# Binder design against a bacterial flavin reductase: a review of the interface

Target, a flavin reductase from bacteria (the sequence may be one domain of it): MASILERVPWATWVMTLSYDGNRAGMVVRWVQRCATEPVLVSVAVKKCHSLEPLIRDSRGFALNLIDESDRLLLKKFDSYHAPDELGDPFDALEVSRWATGSPILKRARAAIDCEVVRHLDLEADCELFIGQVHEAKIVTPGG

Starting design, a 71-residue minibinder: GPSYDIEQVYKKGNKEQYTVRNESGKLVAVINLEKKSPDSDEITGIYLAPFNKEARRNASIILEQFLELIQ

Co-folded model of the target and the binder:
Amino acid sequence: MASILERVPWATWVMTLSYDGNRAGMVVRWVQRCATEPVLVSVAVKKCHSLEPLIRDSRGFALNLIDESDRLLLKKFDSYHAPDELGDPFDALEVSRWATGSPILKRARAAIDCEVVRHLDLEADCELFIGQVHEAKIVTPGG
Amino acid sequence: GPSYDIEQVYKKGNKEQYTVRNESGKLVAVINLEKKSPDSDEITGIYLAPFNKEARRNASIILEQFLELIQ
Repeated sequence: MASILERVPWATWVMTLSYDGNRAGMVVRWVQRCATEPVLVSVAVKKCHSLEPLIRDSRGFALNLIDESDRLLLKKFDSYHAPDELGDPFDALEVSRWATGSPILKRARAAIDCEVVRHLDLEADCELFIGQVHEAKIVTPGG
Repeated sequence: GPSYDIEQVYKKGNKEQYTVRNESGKLVAVINLEKKSPDSDEITGIYLAPFNKEARRNASIILEQFLELIQ
């Protein structure tokens, strides 16, 4: 069973968000478009992740597609315990903002800017956030 | 000193999670608590995730209030 599940395609994203003038982000991998009218995406988030409550309060997020070999971004964002002991993980990163105000990483290959419209408890270690897509664009062509 | 509203928002297996809100209701931090096993009262880890400068500055106060809460 486990080997077949590992063959299900996924990509590496940094989910970013803004709350009360502060920025946060986490790596997510299980992202899926789940509707076309309106355009919706689903994002699986571990319930134990320290940012899960922040996603609820922010009501918005962006998904930044990154190369899975980008060790800098993975080291900054691929953790769900004490997220940083050194302050803002966005320091030294170039950031822009689109419609929802969530950070867009300029080094990302592409980004999807979303409003949270639903959150679904799966009775499991993860839950789903459903985002309505406001904007989706290539950021850095060709990677 | 500042007073924080600390509320449990997740409990499953050996893990618990608490939100930390300041007096204006703003989410300023999250605390993750780990126990030795699901049935144990032995705490093996307490992790504070601050979201702003207030929470970073007041981290020891927040942890003091949390420890009093879970006694």

Every structure and every binding effect described here is computed; none of these proteins has been made or tested in the laboratory.

## Positions 27, 30 and 10, facing P53 and K47

The first candidate carries L27F + V30Y. In the starting design, which serves as the first reference, the binder's L27 sits in a loop. Its backbone hydrogen-bonds to the target's Y19, and its side chain lies against Y19, P53, L54 and D57. V30, on strand 3, rests on S50 and P53. Predicted binding is reduced by a large margin, and the reference stays. Neither new side chain is placed reliably in the model, so the contacts cannot explain the result. Added aromatic bulk at one or both positions is a possible cause.

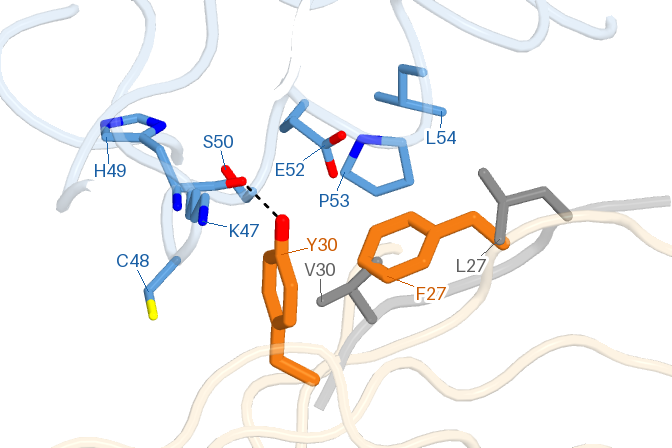
L27F + V30Y near the target's K47, S50, P53 and L54, with the old side chains in gray, the new ones in orange and the target's residues in blue. Each close-up shows one of several predicted models, with close polar atoms joined by dashes; the text follows the consensus of the predictions, so the two can differ.

Next comes Y10E + V30I. Y10, on strand 1, packs against the target's K47, while V30 still covers S50 and P53. This pair is also expected to reduce affinity greatly, and it is dropped. The model gives no dependable position for either E10 or I30. The larger chemical change is at position 10, where a neutral aromatic ring becomes a negative charge, but the pair does not show which mutation does the harm.

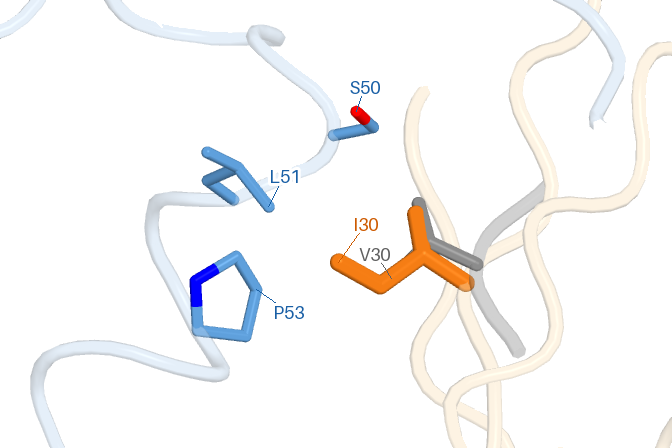
V30I beside the target's S50, L51 and P53.

## Strand positions 12, 47 and 10, facing K47, A82 and D125

K12Y changes a strand 1 lysine that makes only glancing contact with the target's E123, A124 and D125. Predicted binding is essentially unchanged, so the reference is kept. The tyrosine does pack against A124 and D125, probably because its ring offers more surface than the lysine chain. In this context, the extra contact brings no predicted gain.

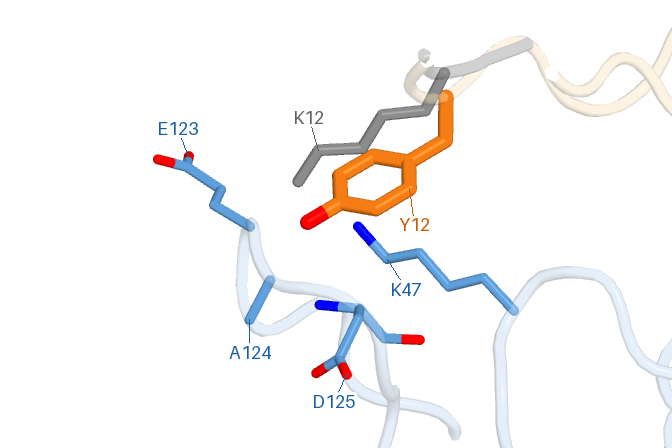
K12Y near the target's K47, E123, A124 and D125.

In Y47P, the mutation falls on strand 4, where Y47 lightly brushes the target's A82. The candidate is predicted to bind less well than the reference and is not carried forward. P47 has no lasting contact with the target, and V30 loses its packing on S50. Proline fits poorly within a strand because it lacks the backbone NH that strand pairing uses, which may be what disturbs the neighborhood.

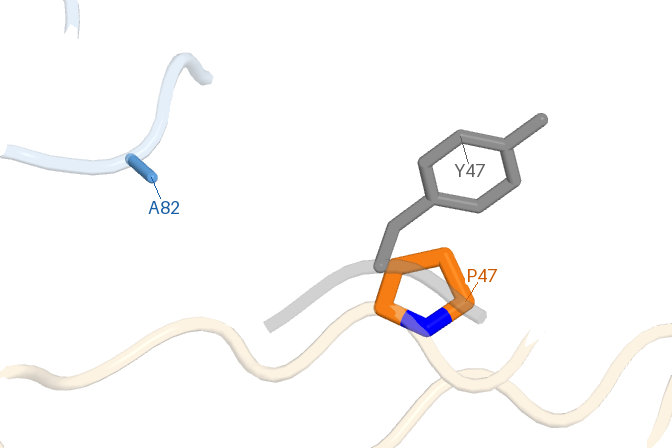
Y47P beside the target's A82.

Y10K returns to position 10, where tyrosine packs on K47, and this time the mutation stands alone. Predicted binding is improved, and the candidate becomes the new reference, so K10 is carried forward. K10 packs on C48 and forms salt bridges with the target's E52 and E127, although it also lies near the like-charged R56 of the target. Elsewhere, the binder's K12 now packs on K47. The likely reason for the gain is charge: a lysine suits a patch with two acidic residues.

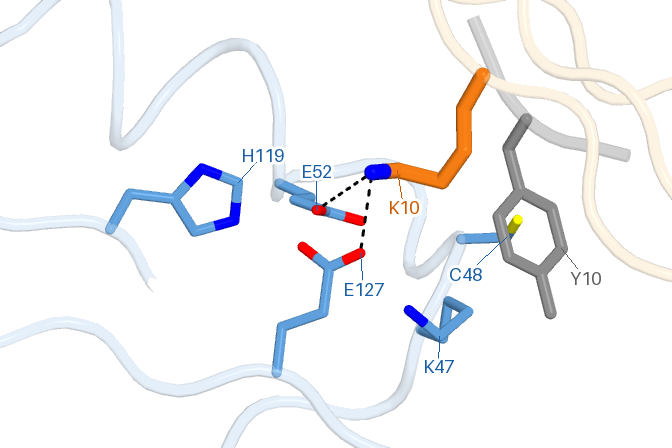
Y10K near the target's K47, C48, E52 and E127.

## The 27 loop, strand 2 and F51, facing Y19, D20, D57 and L54

L27M swaps one hydrophobic side chain for another at the loop position that touches Y19, P53, L54 and D57. The predicted loss of binding is large, and the reference stands. M27 keeps its packing on P53 only, and its backbone hydrogen bond moves from Y19 to N22. The binder's N32 loses a hydrogen bond to S50. The binder's R56 gains packing on L86 and a hydrogen bond to that residue's backbone, but this does not rescue the design. Hydrophobicity alone seems not to be enough here; the shape of leucine probably matters too.

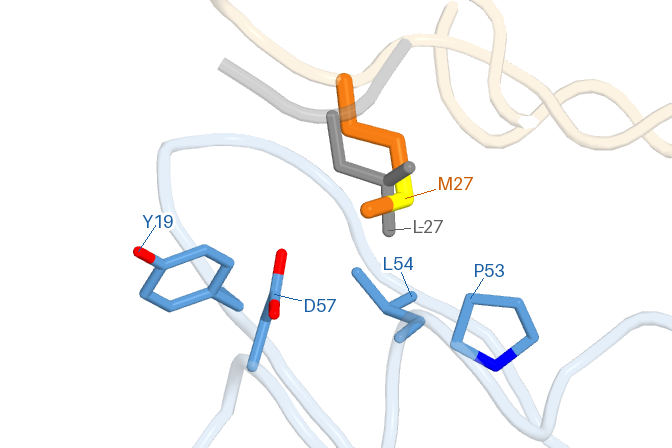
L27M near the target's Y19, P53, L54 and D57.

One residue earlier in the loop, K26Y replaces a lysine that packs on the target's D20. Affinity is expected to fall sharply, and the mutation is set aside. Y26 has no reliable modelled position, so its new contacts cannot be read. A plausible reason is the loss of a positive charge next to an acidic residue.

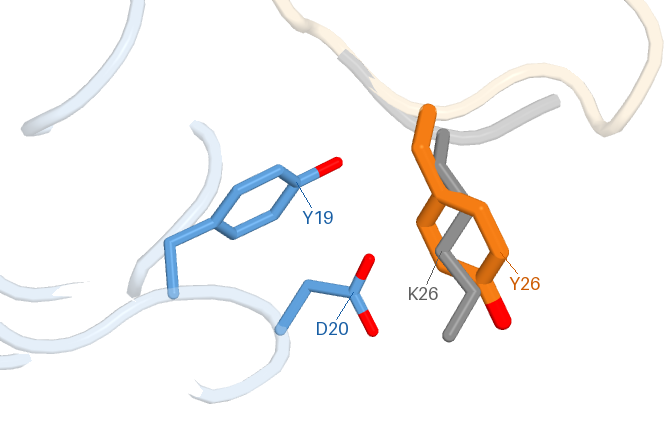
K26Y near the target's Y19 and D20.

R21F acts on strand 2, where R21 forms a salt bridge with the target's D57. Predicted binding is far weaker than for the reference, which is kept. F21 finds no steady partner, and the whole binder shifts on the target. K26 gains a hydrogen bond to the backbone of D20 and L48 packs on L86, but L27 gives up its packing on Y19 and L54, and its backbone hydrogen bond moves from Y19 to N22. Phenylalanine has no charge with which to replace the salt bridge, which is probably part of the cost.

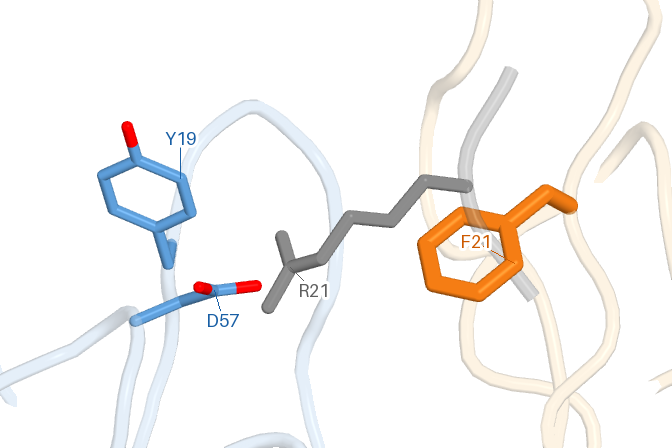
R21F near the target's Y19 and D57.

F51A trims a loop phenylalanine that packs on the target's L51 and L54. The candidate is predicted to bind much less well, and the reference is unchanged. A51 is not placed with any certainty. Alanine is much smaller, so it probably leaves those two leucines poorly covered.

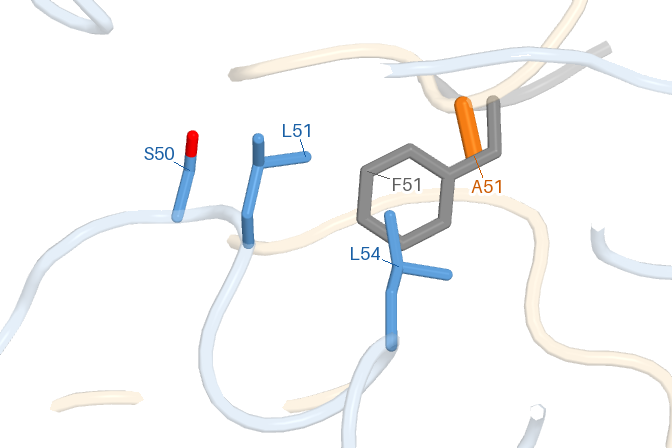
F51A near the target's S50, L51 and L54.

## Strands 1 to 4, from P53 to H81 and L86

V30Y + P50H joins two strand positions. V30 packs on the target's P53, while P50, on strand 4, has no lasting contact. Predicted binding is strongly reduced, and neither mutation is kept. Both new side chains lack a trustworthy position. The contacts therefore leave the result unexplained, and the blame cannot be divided between the two.

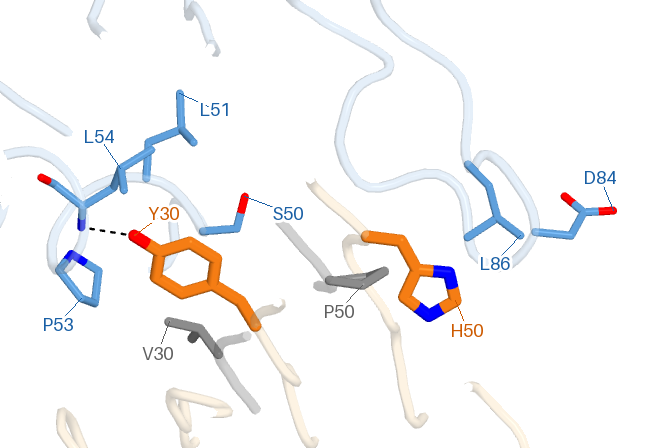
V30Y + P50H near the target's S50, P53, L54 and L86.

K15W sits on strand 2, where K15 makes a hydrogen bond to the target's Y80. This mutation is expected to enhance affinity, and W15 joins K10 in the new reference. The bond to Y80 is gone, and W15 packs on H81 instead. Nearby, the side chain of N32 trades its hydrogen bond to S50 for one to the backbone of H81, and P50 now packs on L86. The broad aromatic surface of tryptophan probably suits H81 better than a lysine does.

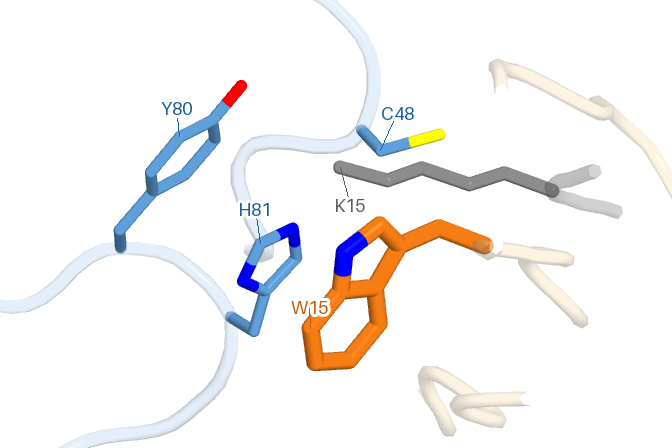
K15W near the target's C48, Y80 and H81.

K12R keeps the positive charge at position 12, where lysine now packs on K47 and D125. Predicted binding is reduced, so K12 remains in the reference. R12 still packs on K47 and gains a hydrogen bond to Y80, but it loses D125 and comes near K46, another positive charge. Around it, N32 bonds to H81 itself rather than to its backbone, Y47 packs on H81, and P50 leaves L86. Repulsion from K46 may contribute to the loss.

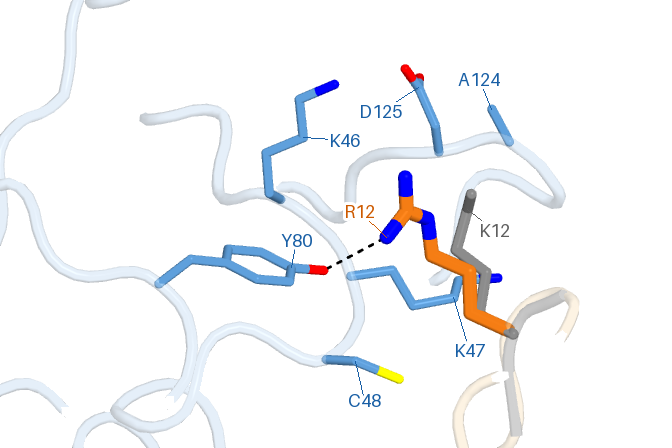
K12R near the target's K46, K47, Y80 and D125.

## Positions 21, 52, 27, 47, 26 and 51, facing Y19 to N22 and D57

R21H again tests the partner of D57, this time with a smaller, polar ring. The design is predicted to bind less well than the reference and is not adopted. H21 makes no steady contact, so the salt bridge is lost. K26 gains a hydrogen bond to the backbone of D20 and F51 packs on N22, while K12 loses both K47 and D125. The backbone of L27 switches its hydrogen bond from Y19 to N22. Histidine is shorter than arginine and mostly uncharged at neutral pH, so it is probably a poor substitute.

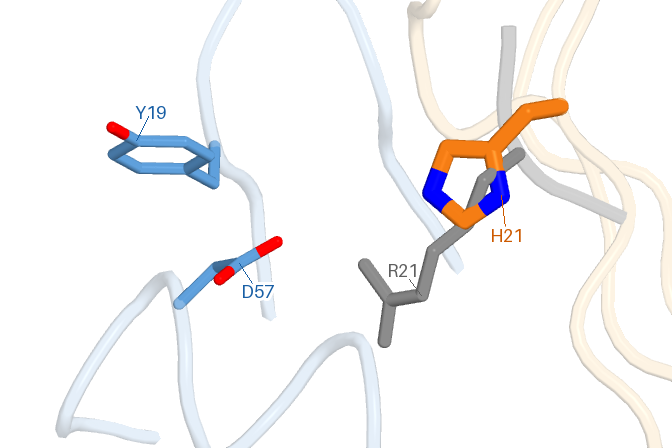
R21H near the target's Y19 and D57.

N52Y enlarges a loop residue that just grazes the target's N22. Affinity is expected to be reduced, and N52 stays. Y52 itself makes new contacts, packing on Y19 and D20 and hydrogen-bonding to D20, and F51 also gains packing and a backbone hydrogen bond at Y19. In exchange, K26 loses D20 and L27 loses both its packing and its backbone hydrogen bond at Y19. The bulky ring probably displaces contacts that were worth more than the ones it adds.

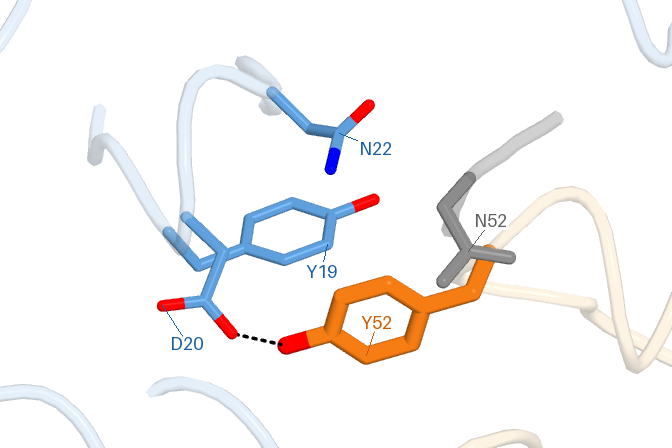
N52Y near the target's Y19, D20 and N22.

The pair L27R + Y47F combines the loop leucine, still against Y19, P53, L54 and D57, with the strand 4 tyrosine that lies lightly by H81 and A82. Predicted binding drops steeply, and the reference holds. Neither new residue has a dependable position. A charged arginine may fit badly where leucine meets P53 and L54, but Y47F is not tested apart from it.

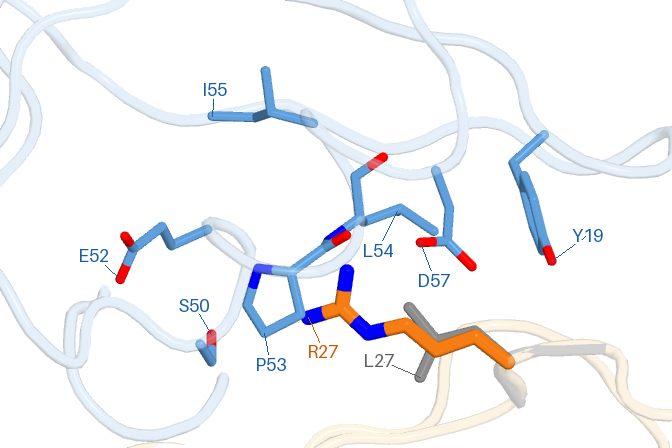
L27R, laid onto the earlier design's pose, near the target's Y19, P53, L54 and D57.

K26Y + F51L pairs two loop positions: K26 packs on D20 and forms a salt bridge with it, and F51 covers L51 and L54. The candidate is expected to bind far less well, and both original residues remain. Neither Y26 nor L51 of the binder is modelled reliably. The loss of charge opposite D20 is a likely contributor, while the effect of F51L by itself stays unknown.

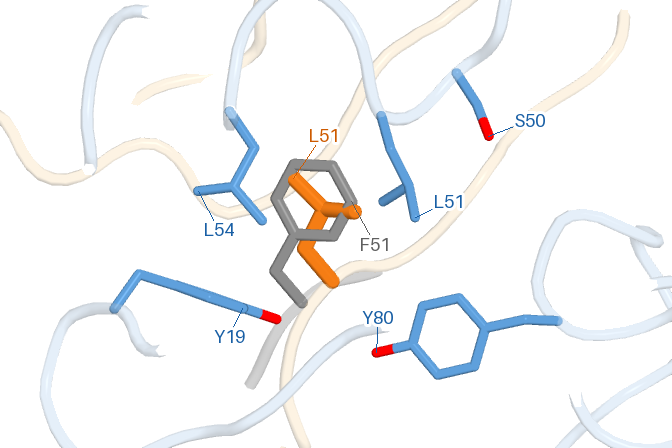
F51L near the target's Y19, S50, L51 and L54.

## Strand 1 and the 27 loop, facing K47, D125 and P53

S3K + K12Y places a lysine in a loop where S3 has no steady contact, and a tyrosine at position 12, where lysine packs on K47 and D125. Predicted binding is improved, and both mutations enter the reference. K3 still touches nothing lasting. Y12 packs on K47, A124 and D125, and its side chain hydrogen-bonds to the backbone of D125. W15 also packs on C48. The tyrosine offers both a ring for packing and a polar group, which may explain the gain. Still, K12Y alone made no difference in the starting design, and S3K is never tested separately, so the credit remains shared.

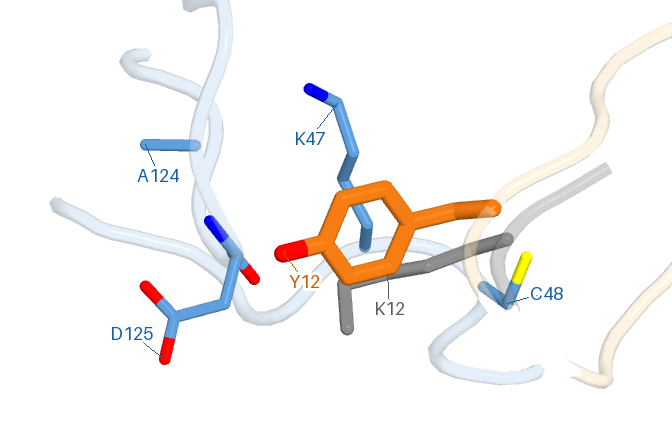
K12Y near the target's K47, C48, A124 and D125.

L27H + N52K changes the central loop leucine along with N52, which barely meets N22. Predicted binding is reduced by a wide margin, and the reference is retained. The model does not settle on a position for either residue. Histidine is more polar than leucine and may suit P53 and L54 less well, but the share due to N52K cannot be told.

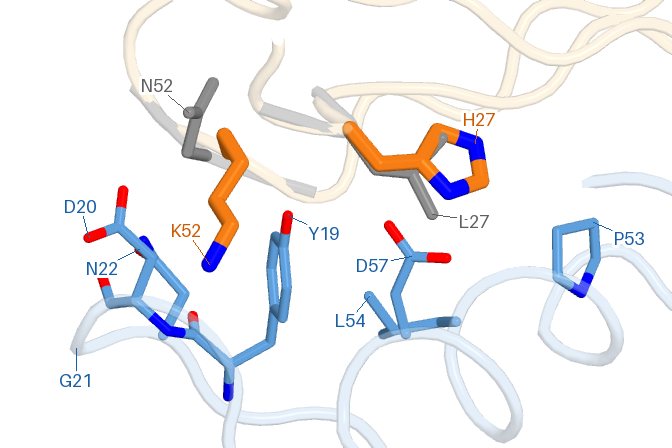
L27H + N52K, laid onto the earlier design's pose, near the target's Y19, N22, P53 and L54.

L27V + N32S shortens two side chains. L27 has its usual contacts with Y19, P53, L54 and D57, and the side chain of N32, on strand 3, hydrogen-bonds to the backbones of C48 and H81 and packs on H81. The predicted loss is again large, and the mutations are not carried forward. V27 loses all the packing of L27, and its backbone bonds to N22 instead of Y19. S32 keeps only the bond to the backbone of C48. Q17 loses its own bond to that backbone, and R21 loses D57. Both replacements are smaller and probably reach less of the target, though their effects cannot be separated.

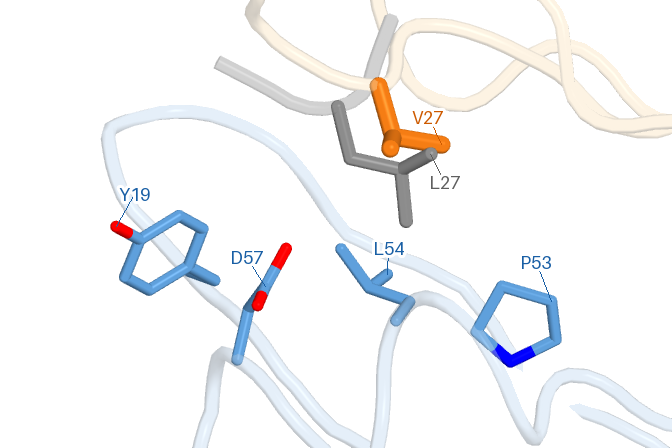
L27V near the target's Y19, P53, L54 and D57.

The best design overall is therefore the one carrying S3K + Y10K + K12Y + K15W, and its predicted binding is much stronger than that of the starting design.

Final design: GPKYDIEQVKKYGNWEQYTVRNESGKLVAVINLEKKSPDSDEITGIYLAPFNKEARRNASIILEQFLELIQ

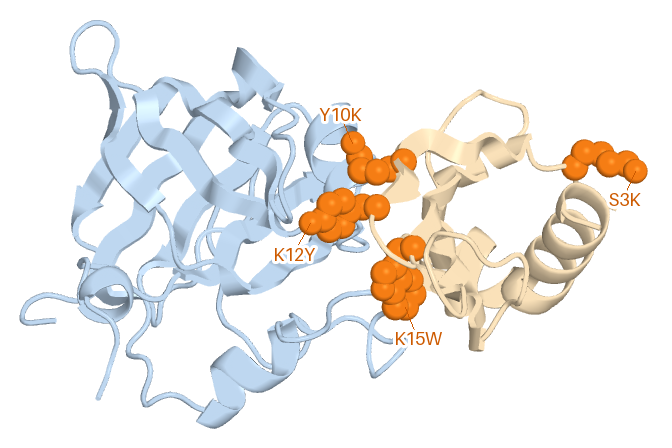
The whole final complex, with the target in pale blue, the binder in pale orange and the side chains that differ from the start as orange spheres.

## What this target wants from a binder

The predictions favor a binder that matches charge at the edges of the interface and keeps a closely fitted hydrophobic center. Position 10 wants a lysine. In the final model it forms salt bridges with the target's E52, D121 and E127, and glutamate there appears only in a pair that fares badly. Position 21 wants arginine opposite D57, since both phenylalanine and histidine lose the salt bridge and are predicted to weaken binding. Position 26 wants to keep its lysine near D20; tyrosine is strongly unfavorable on its own.

Position 27 wants leucine. Methionine alone is much worse, and phenylalanine, arginine, histidine and valine all appear in poor candidates, though each of those comes with a second mutation. F51 should stay large enough to cover L51 and L54: alanine is clearly unfavorable, while leucine is seen only beside K26Y. Keeping valine at 30 is the cautious choice, because isoleucine and tyrosine occur only in losing pairs.

Along the strands, position 15 favors tryptophan against H81 and C48. Position 12 accepts tyrosine, which is neutral in the starting design and part of a gain later, whereas arginine is unfavorable. N32 is best left in place for its bonds to the backbones of C48 and H81, although serine is tested only alongside L27V.

The main things to avoid are proline at 47, a bulky tyrosine at 52, and any change that draws L27 away from Y19. New contacts alone are a weak guide: N52Y gains several and is still predicted to bind less well.